Biochemist: How does a small protein grip a site that mixes exposed backbone, greasy patches and charges of both signs? The target is a bacterial Fe-S cluster protein, and the design is a 74-residue minibinder.

Target: MHCVALLNEDVGEVLPYLNAVLGGTQYFSDPPEVMFHHHGKIIKVGSREIAINALEDEQEADRILEWLKKEINQAWENRASITPCYTGKIKPKLIEILRLLPKTNCKKCGQPTCMVFAAQVMEGGRGPEHCPELKEENRTKLSDYLAGFVFE

Starting binder: MRIYYKIFRLFDLSEEAEDLYWILMTNREHFEELVKEATPEDVEYIKKNFDIIESYAKSSYKSLFEKFKKILGI

Structure prediction before any mutation:
Amino acid sequence: MHCVALLNEDVGEVLPYLNAVLGGTQYFSDPPEVMFHHHGKIIKVGSREIAINALEDEQEADRILEWLKKEINQAWENRASITPCYTGKIKPKLIEILRLLPKTNCKKCGQPTCMVFAAQVMEGGRGPEHCPELKEENRTKLSDYLAGFVFE
Amino acid sequence: MRIYYKIFRLFDLSEEAEDLYWILMTNREHFEELVKEATPEDVEYIKKNFDIIESYAKSSYKSLFEKFKKILGI
């Protein structure tokens, strides 16, 4: 389930402070937008809207939106004591992961293609051990590449 | 600041559409390189689901989705 909620005010100026407090995975300056990971969900907070994917139901959407409402208001109220953050977290690149995969699209990992599997690896949801067709040389390279990142 | 929200849309995406929405939005700045590295099956997978993903995107992303279309050749 996917949710789009509209905000009564433009919160674009709040977003660097919100990013600093919540630790967004990506930040965009034009238009202003912060992306967060939250328990297997992507949350996008833009100037006038919030988007949430992978929802179970409307009750979960309301719970997350109420939390974000509080965090937005708090970040703005406390902004004098917050150093704004205009960057995201360092993440492994989808392209670098995909280059190491066999790209046979065999589906043995349960994903529809190797690109989708690489996206799961990028987010920390799967690892090199979950691709049965991954050759040992590339398994080692992928593990070494991923070791330089922190997953939450 | 005293903000409040109104839920504008609630809808189900297939797992396929959600995965692809995520891939597009998180990799928007490198999408052309991704398409070049991806298999023809990946490109067709994106194209097959593109209309439904675009319909969920807000009008604020129109310019971004036009760029995606240009890269995909659709």

Structural biologist: The binder pairs a strand with the target's first strand and lays its helices across the neighboring surface. Every structure and outcome here is computed, with no experiment to confirm it.

Biochemist: The starting design is the current lead. Does R28H/D42Y weaken or strengthen its predicted binding?

Structural biologist: It weakens it greatly. Binder R28 lies against target F28 and forms a salt bridge with target E33, while binder D42 hydrogen-bonds to target T113. The variant has no reliable modelled placement, so I can't trace the damage to either mutation.

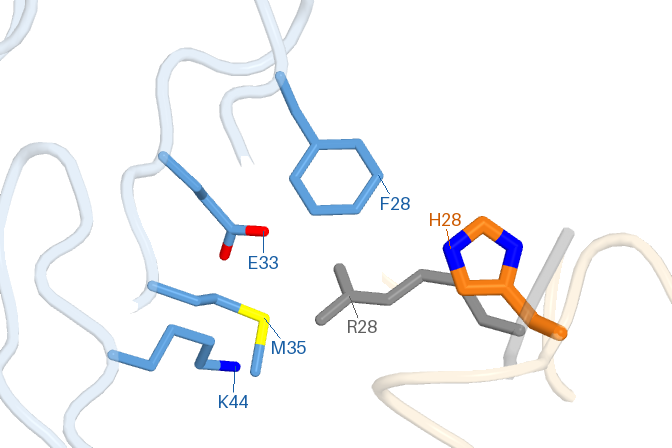
R28H near target F28, E33, M35 and K44, with the old side chain gray, the new one orange and target residues blue. In every panel, a dashed line is a polar contact in that particular model; only those that persist from model to model count as bonds in the text.

Biochemist: Does predicted binding survive D12M/R28Y intact?

Structural biologist: No, it falls sharply. The methionine settles against target M1, and the tyrosine still meets target F28, but the salt bridge to E33 is gone. Neighboring contacts with target K44 and Q26 disappear too, so arginine's charge may help seat this region.

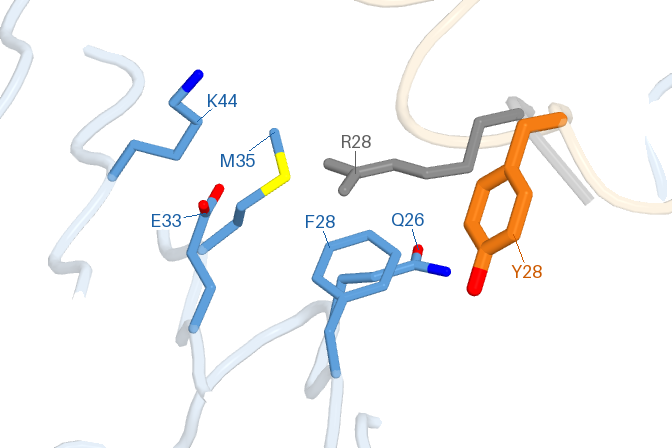
R28Y with target Q26, F28, E33, M35 and K44.

Biochemist: Would E37A/D42V be expected to bind better or worse than the current lead?

Structural biologist: Worse. Binder E37, in the second helix, forms salt bridges with target R99 and K103, whereas alanine reaches only target I95. Valine keeps the packing at position 42 but cannot hydrogen-bond to target T113. Either loss could matter.

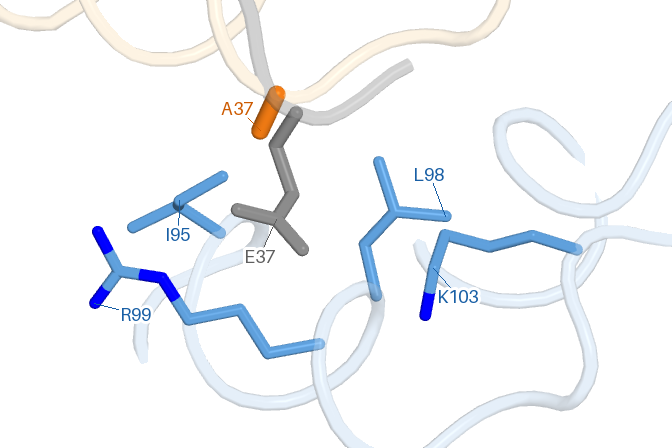
E37A facing target I95, L98, R99 and K103.

Biochemist: Does the next step, R9F/L34M, weaken or strengthen predicted binding?

Structural biologist: It strengthens it, and this becomes the current lead. In the binder's strand, R9 offers only a backbone hydrogen bond to target V4. Phenylalanine gives that up but nestles against target M1, C3, E58 and A61, while binder L10 pairs with the backbone of target H2. Methionine keeps leucine's partners, target L94 and M115. Burying the ring is a plausible explanation, though the mutations aren't separated.

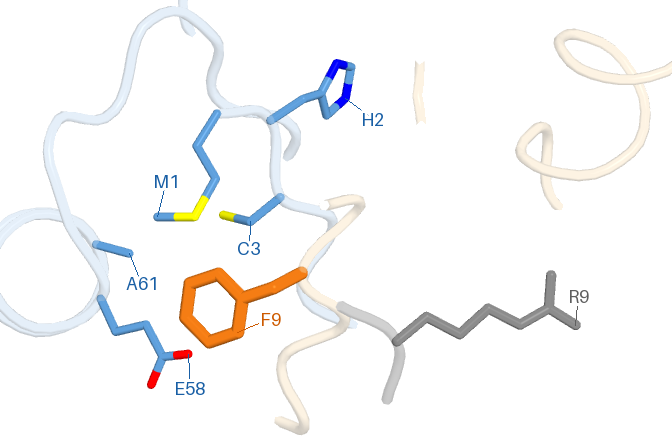
R9F with target M1, H2, C3, E58 and A61, the old binder overlaid on the new pose.

Biochemist: Does modelled binding come through F9N/E37M/Y61N intact?

Structural biologist: No, it weakens. Asparagine at 9 returns to backbone pairing with target V4 and leaves the ring's patch empty. Methionine at 37 keeps the greasy contacts without the salt bridges. Asparagine at 61 still hydrogen-bonds to target E33 and K44 but lacks tyrosine's packing. Each gives something up.

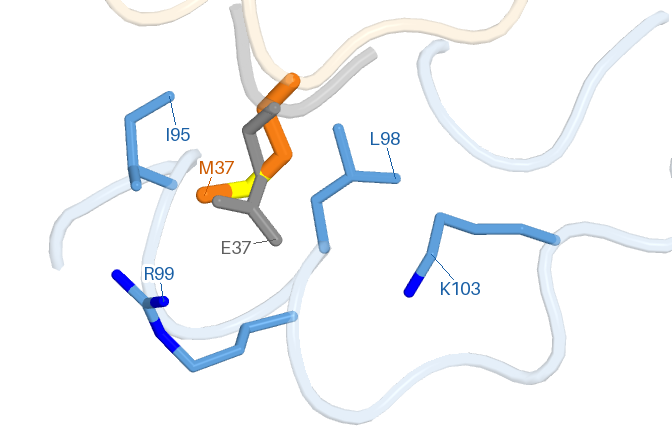
E37M beside target I95, L98, R99 and K103.

Biochemist: Is F9Y/N27D predicted to bind better or worse than the current lead?

Structural biologist: Worse. Tyrosine lies by target V4 instead of taking phenylalanine's place, perhaps because its hydroxyl is costly to bury. Aspartate keeps the contact with target L94 but puts a charge beside that hydrophobic side chain, which could also hurt.

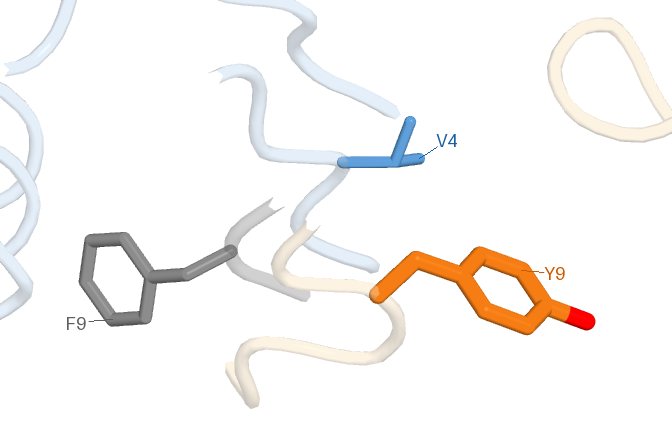
F9Y beside target V4, with the old binder superimposed on the new pose.

Biochemist: Does I3P/E41Q/K58R weaken or strengthen the computed interaction?

Structural biologist: It weakens it. Proline, just before the binder's strand, trades target K69 for V11, and binder R2 loses its hydrogen bond to target N8. Glutamine still bonds to target N105 but forfeits the salt bridge with K107. Arginine keeps lysine's partners, so I suspect the other two mutations.

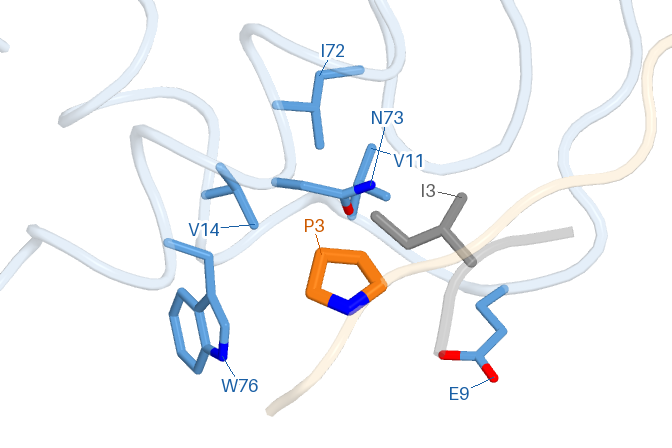
I3P with target E9, V11, V14, I72, N73 and W76, the old binder overlaid on the new pose.

Biochemist: Does predicted binding survive F9K/Y21F?

Structural biologist: No, it drops steeply. Lysine abandons the patch around target C3 and A61. In the binder's first helix, phenylalanine still rests on target H2 and K44 and adds A51, but has no hydroxyl to bond with K44. Both losses may contribute.

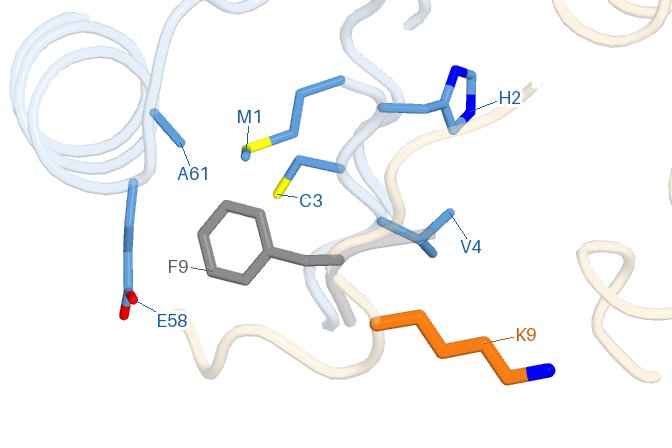
F9K among target M1, H2, C3, V4, E58 and A61.

Biochemist: Would R2K/I7V be expected to bind better or worse?

Structural biologist: Neither; about the same, so the current lead stays. Binder position 2 bonds to target N8 through backbone, which lysine preserves, and valine reaches target C3 and L65 just as isoleucine does.

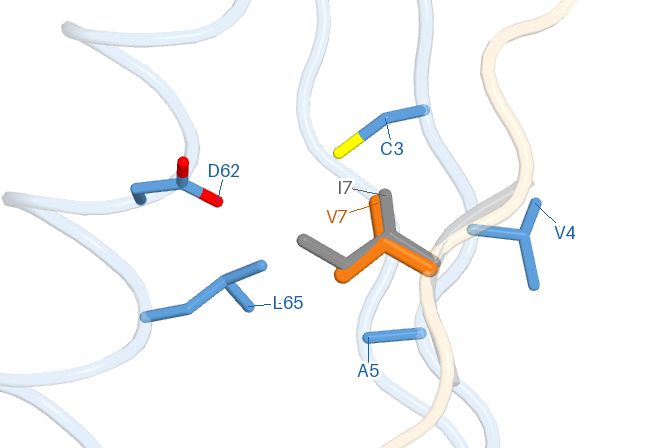
I7V near target C3, V4, A5, D62 and L65.

Biochemist: Does E18A/T26N/E41L strengthen or weaken predicted binding?

Structural biologist: It weakens it considerably. Alanine still touches target H2, but asparagine only grazes its surroundings, losing threonine's hydrogen bond to target Q26 and its packing on M122. Leucine cannot bond to target N105 or K107. Binder Y21 also loses its bond to target K44, so the damage looks widespread.

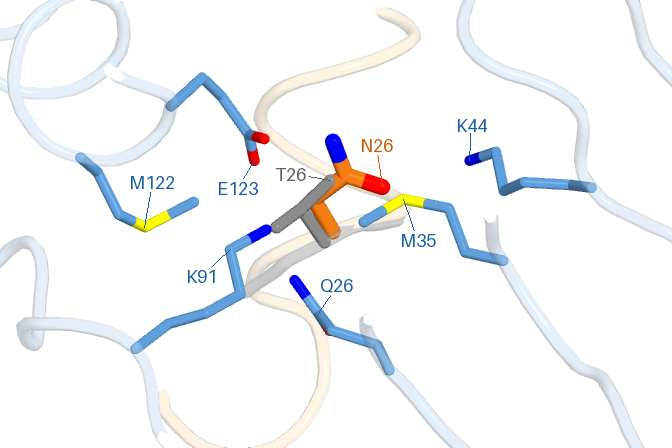
T26N amid target Q26, M35, K44, K91, M122 and E123.

Biochemist: Does modelled binding stay intact with W22Q/D42W?

Structural biologist: No, it is far weaker. Binder W22, in the first helix, spreads over target H2, I42, I43, K44, A51, I52 and N53. Glutamine keeps only I42 and a hydrogen bond to K44. The new tryptophan at 42 finds extra partners, including target L98 and C114, but these evidently don't rescue the variant.

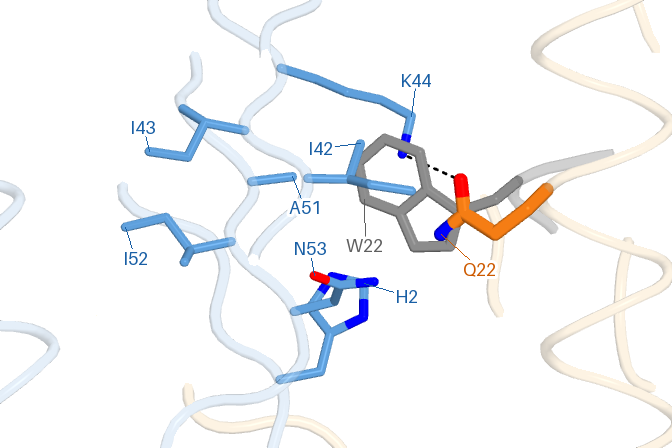
W22Q with target H2, I42, I43, K44, A51, I52 and N53.

Biochemist: Would Y5Q/W22E bind better or worse than the current lead in the prediction?

Structural biologist: Much worse. Glutamate forms a salt bridge with target K44 but sheds the ring's broad packing. In the binder's strand, glutamine loses tyrosine's hold on target A5, L65 and E66, and nearby pairing with target N8 frays. One ion pair seems a poor trade for two aromatic surfaces.

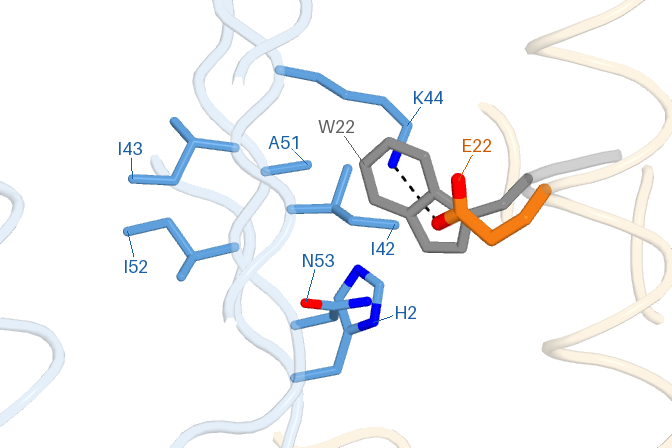
W22E facing target H2, I42, I43, K44, A51, I52 and N53.

Biochemist: Does F8R/D42T weaken or strengthen predicted binding?

Structural biologist: Neither; it's steady, and the current lead is unchanged. Arginine loses the contact with target L6 but preserves backbone pairing with V4. Threonine, in the binder's third helix, still sits against target T113 and M115 and hydrogen-bonds to N105 instead of T113. A small polar residue seems sufficient there.

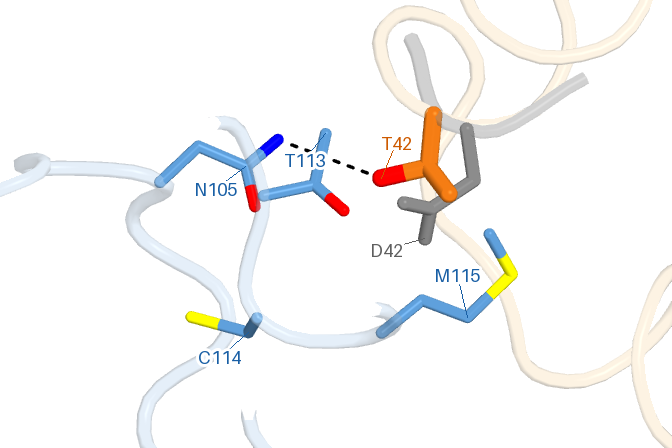
D42T beside target N105, T113, C114 and M115.

Biochemist: Does computed binding survive Y4D/L13H/W22L intact?

Structural biologist: No, it suffers badly. Aspartate keeps the backbone bonds to target N8, and histidine gains contact with target H2. Leucine, however, touches only target M35 and vacates tryptophan's site. I infer that position 22 needs size and shape as well as hydrophobicity.

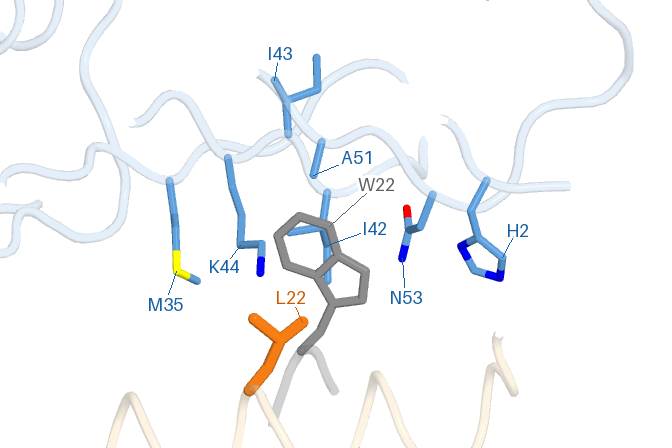
W22L with target H2, M35, I42, I43, K44, A51 and N53.

Biochemist: Is M1I/Y21W expected to bind better or worse?

Structural biologist: Far worse. At the binder's tip, isoleucine keeps target W76, swaps V14 for E9 and adds a backbone bond to N73. Tryptophan preserves the packing at 21 but, like phenylalanine, makes no hydrogen bond to target K44. That shared loss is suggestive, though neither mutation is isolated.

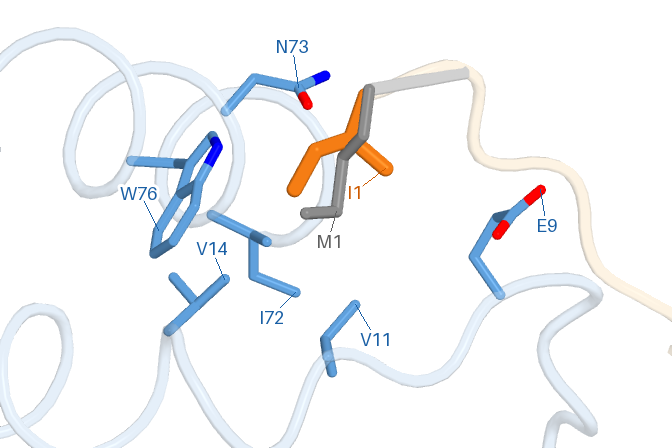
M1I near target E9, V11, V14, I72, N73 and W76.

Biochemist: Does L13K/Y21R strengthen or weaken modelled binding?

Structural biologist: It weakens it severely. Binder L13 hardly reaches target H2, so lysine's lack of a lasting partner probably costs little. Arginine loses tyrosine's packing and hydrogen bond and brings a positive charge near target K44, where repulsion is likely.

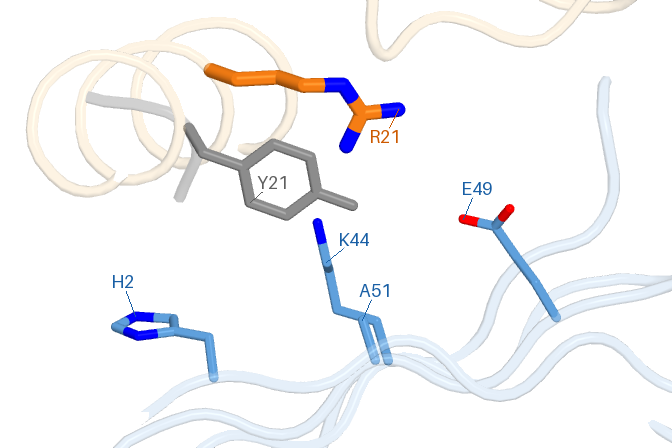
Y21R with target H2, K44, E49 and A51.

Biochemist: Does predicted binding survive E18V/E37R intact?

Structural biologist: No, it weakens. Valine retains the contact with target H2. Arginine breaks the salt bridges to target R99 and K103 and sets its own charge near R99. Alanine and methionine also lose those bridges in weaker variants, which argues for an acid here.

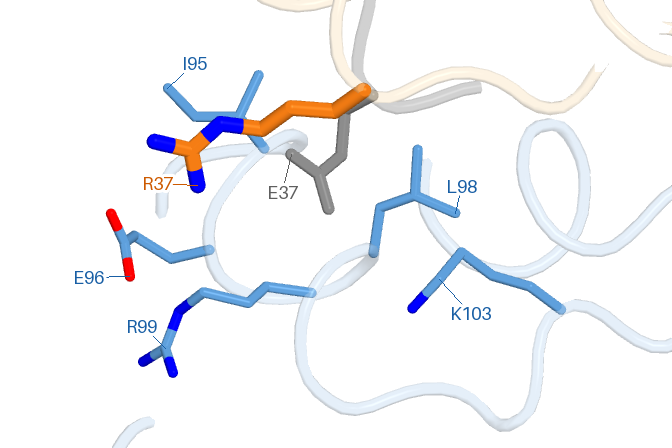
E37R facing target I95, E96, L98, R99 and K103.

Biochemist: Would R28E/K58D/Y61D be expected to bind better or worse than the current lead?

Structural biologist: Much worse, and the complex can't be modelled with any certainty. In the current lead, binder R28 and Y61 both engage target E33, and binder K58 lies by target E49. Adding acids beside acids could cause repulsion, but that is inference from the old contacts alone.

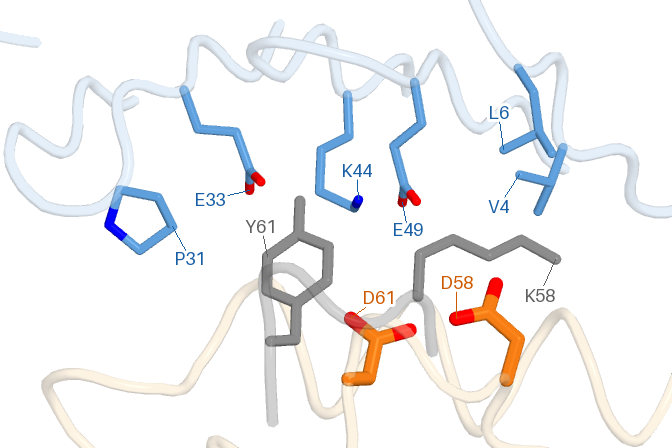
Y61D and K58D with target V4, L6, P31, E33, K44 and E49, the variant overlaid on the earlier design's pose.

Biochemist: Does Y4K/E18I/Y45F weaken or strengthen predicted binding?

Structural biologist: It strengthens it, so this becomes the current lead. Lysine keeps tyrosine's contacts with target N8, isoleucine stays against target H2, and phenylalanine holds target P112 and V116 while losing T113. Elsewhere, binder M1, E16 and Y21 pick up target V11, P112 and A51, respectively, as a few other contacts lapse. These small shifts don't clearly explain the gain or single out a mutation.

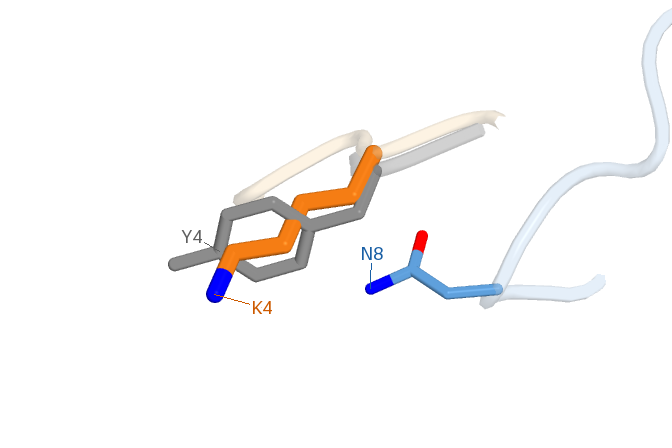
Y4K beside target N8.

Biochemist: Which design is best overall?

Structural biologist: That one, carrying Y4K/R9F/E18I/L34M/Y45F. It is predicted to bind far better than the start, with a confidently modelled interface.

Final binder: MRIKYKIFFLFDLSEEAIDLYWILMTNREHFEEMVKEATPEDVEFIKKNFDIIESYAKSSYKSLFEKFKKILGI

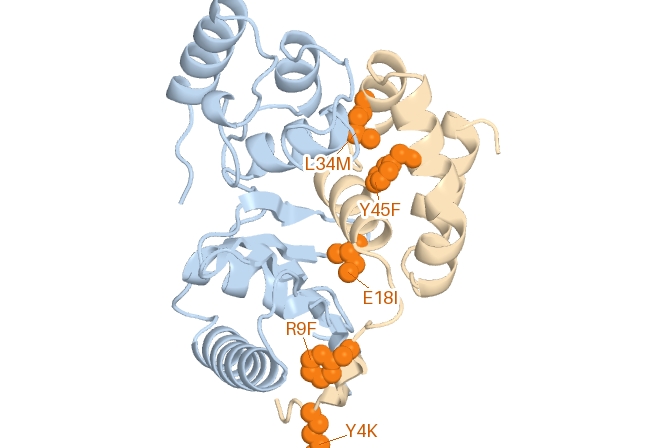
The final complex, target pale blue and binder pale orange, with side chains that differ from the start as orange spheres.

Biochemist: So what does this target want from a binder?

Structural biologist: The predictions favor a strand that pairs with the target's backbone from H2 to N8, with binder Y5 against target L65 and F9 on the patch around target C3 and A61. They favor large aromatics in the first helix: W22 for broad packing, and Y21 for a ring plus a hydrogen bond to target K44. Binder M34 and F45 cover the hydrophobic surface around target M115 and V116.

They also favor matched charges, with binder R28 facing target E33, E37 facing R99 and K103, and E41 facing K107. Binder position 42 suits a small polar side chain, while 2, 4, 7 and 8 tolerate some change when backbone contacts hold. Every mutation comes with others, so these assignments are inferences, but the predictions argue against polar residues at 9, smaller ones at 22, replacing the tyrosine at 21, and like charges beside target K44, R99 or E33.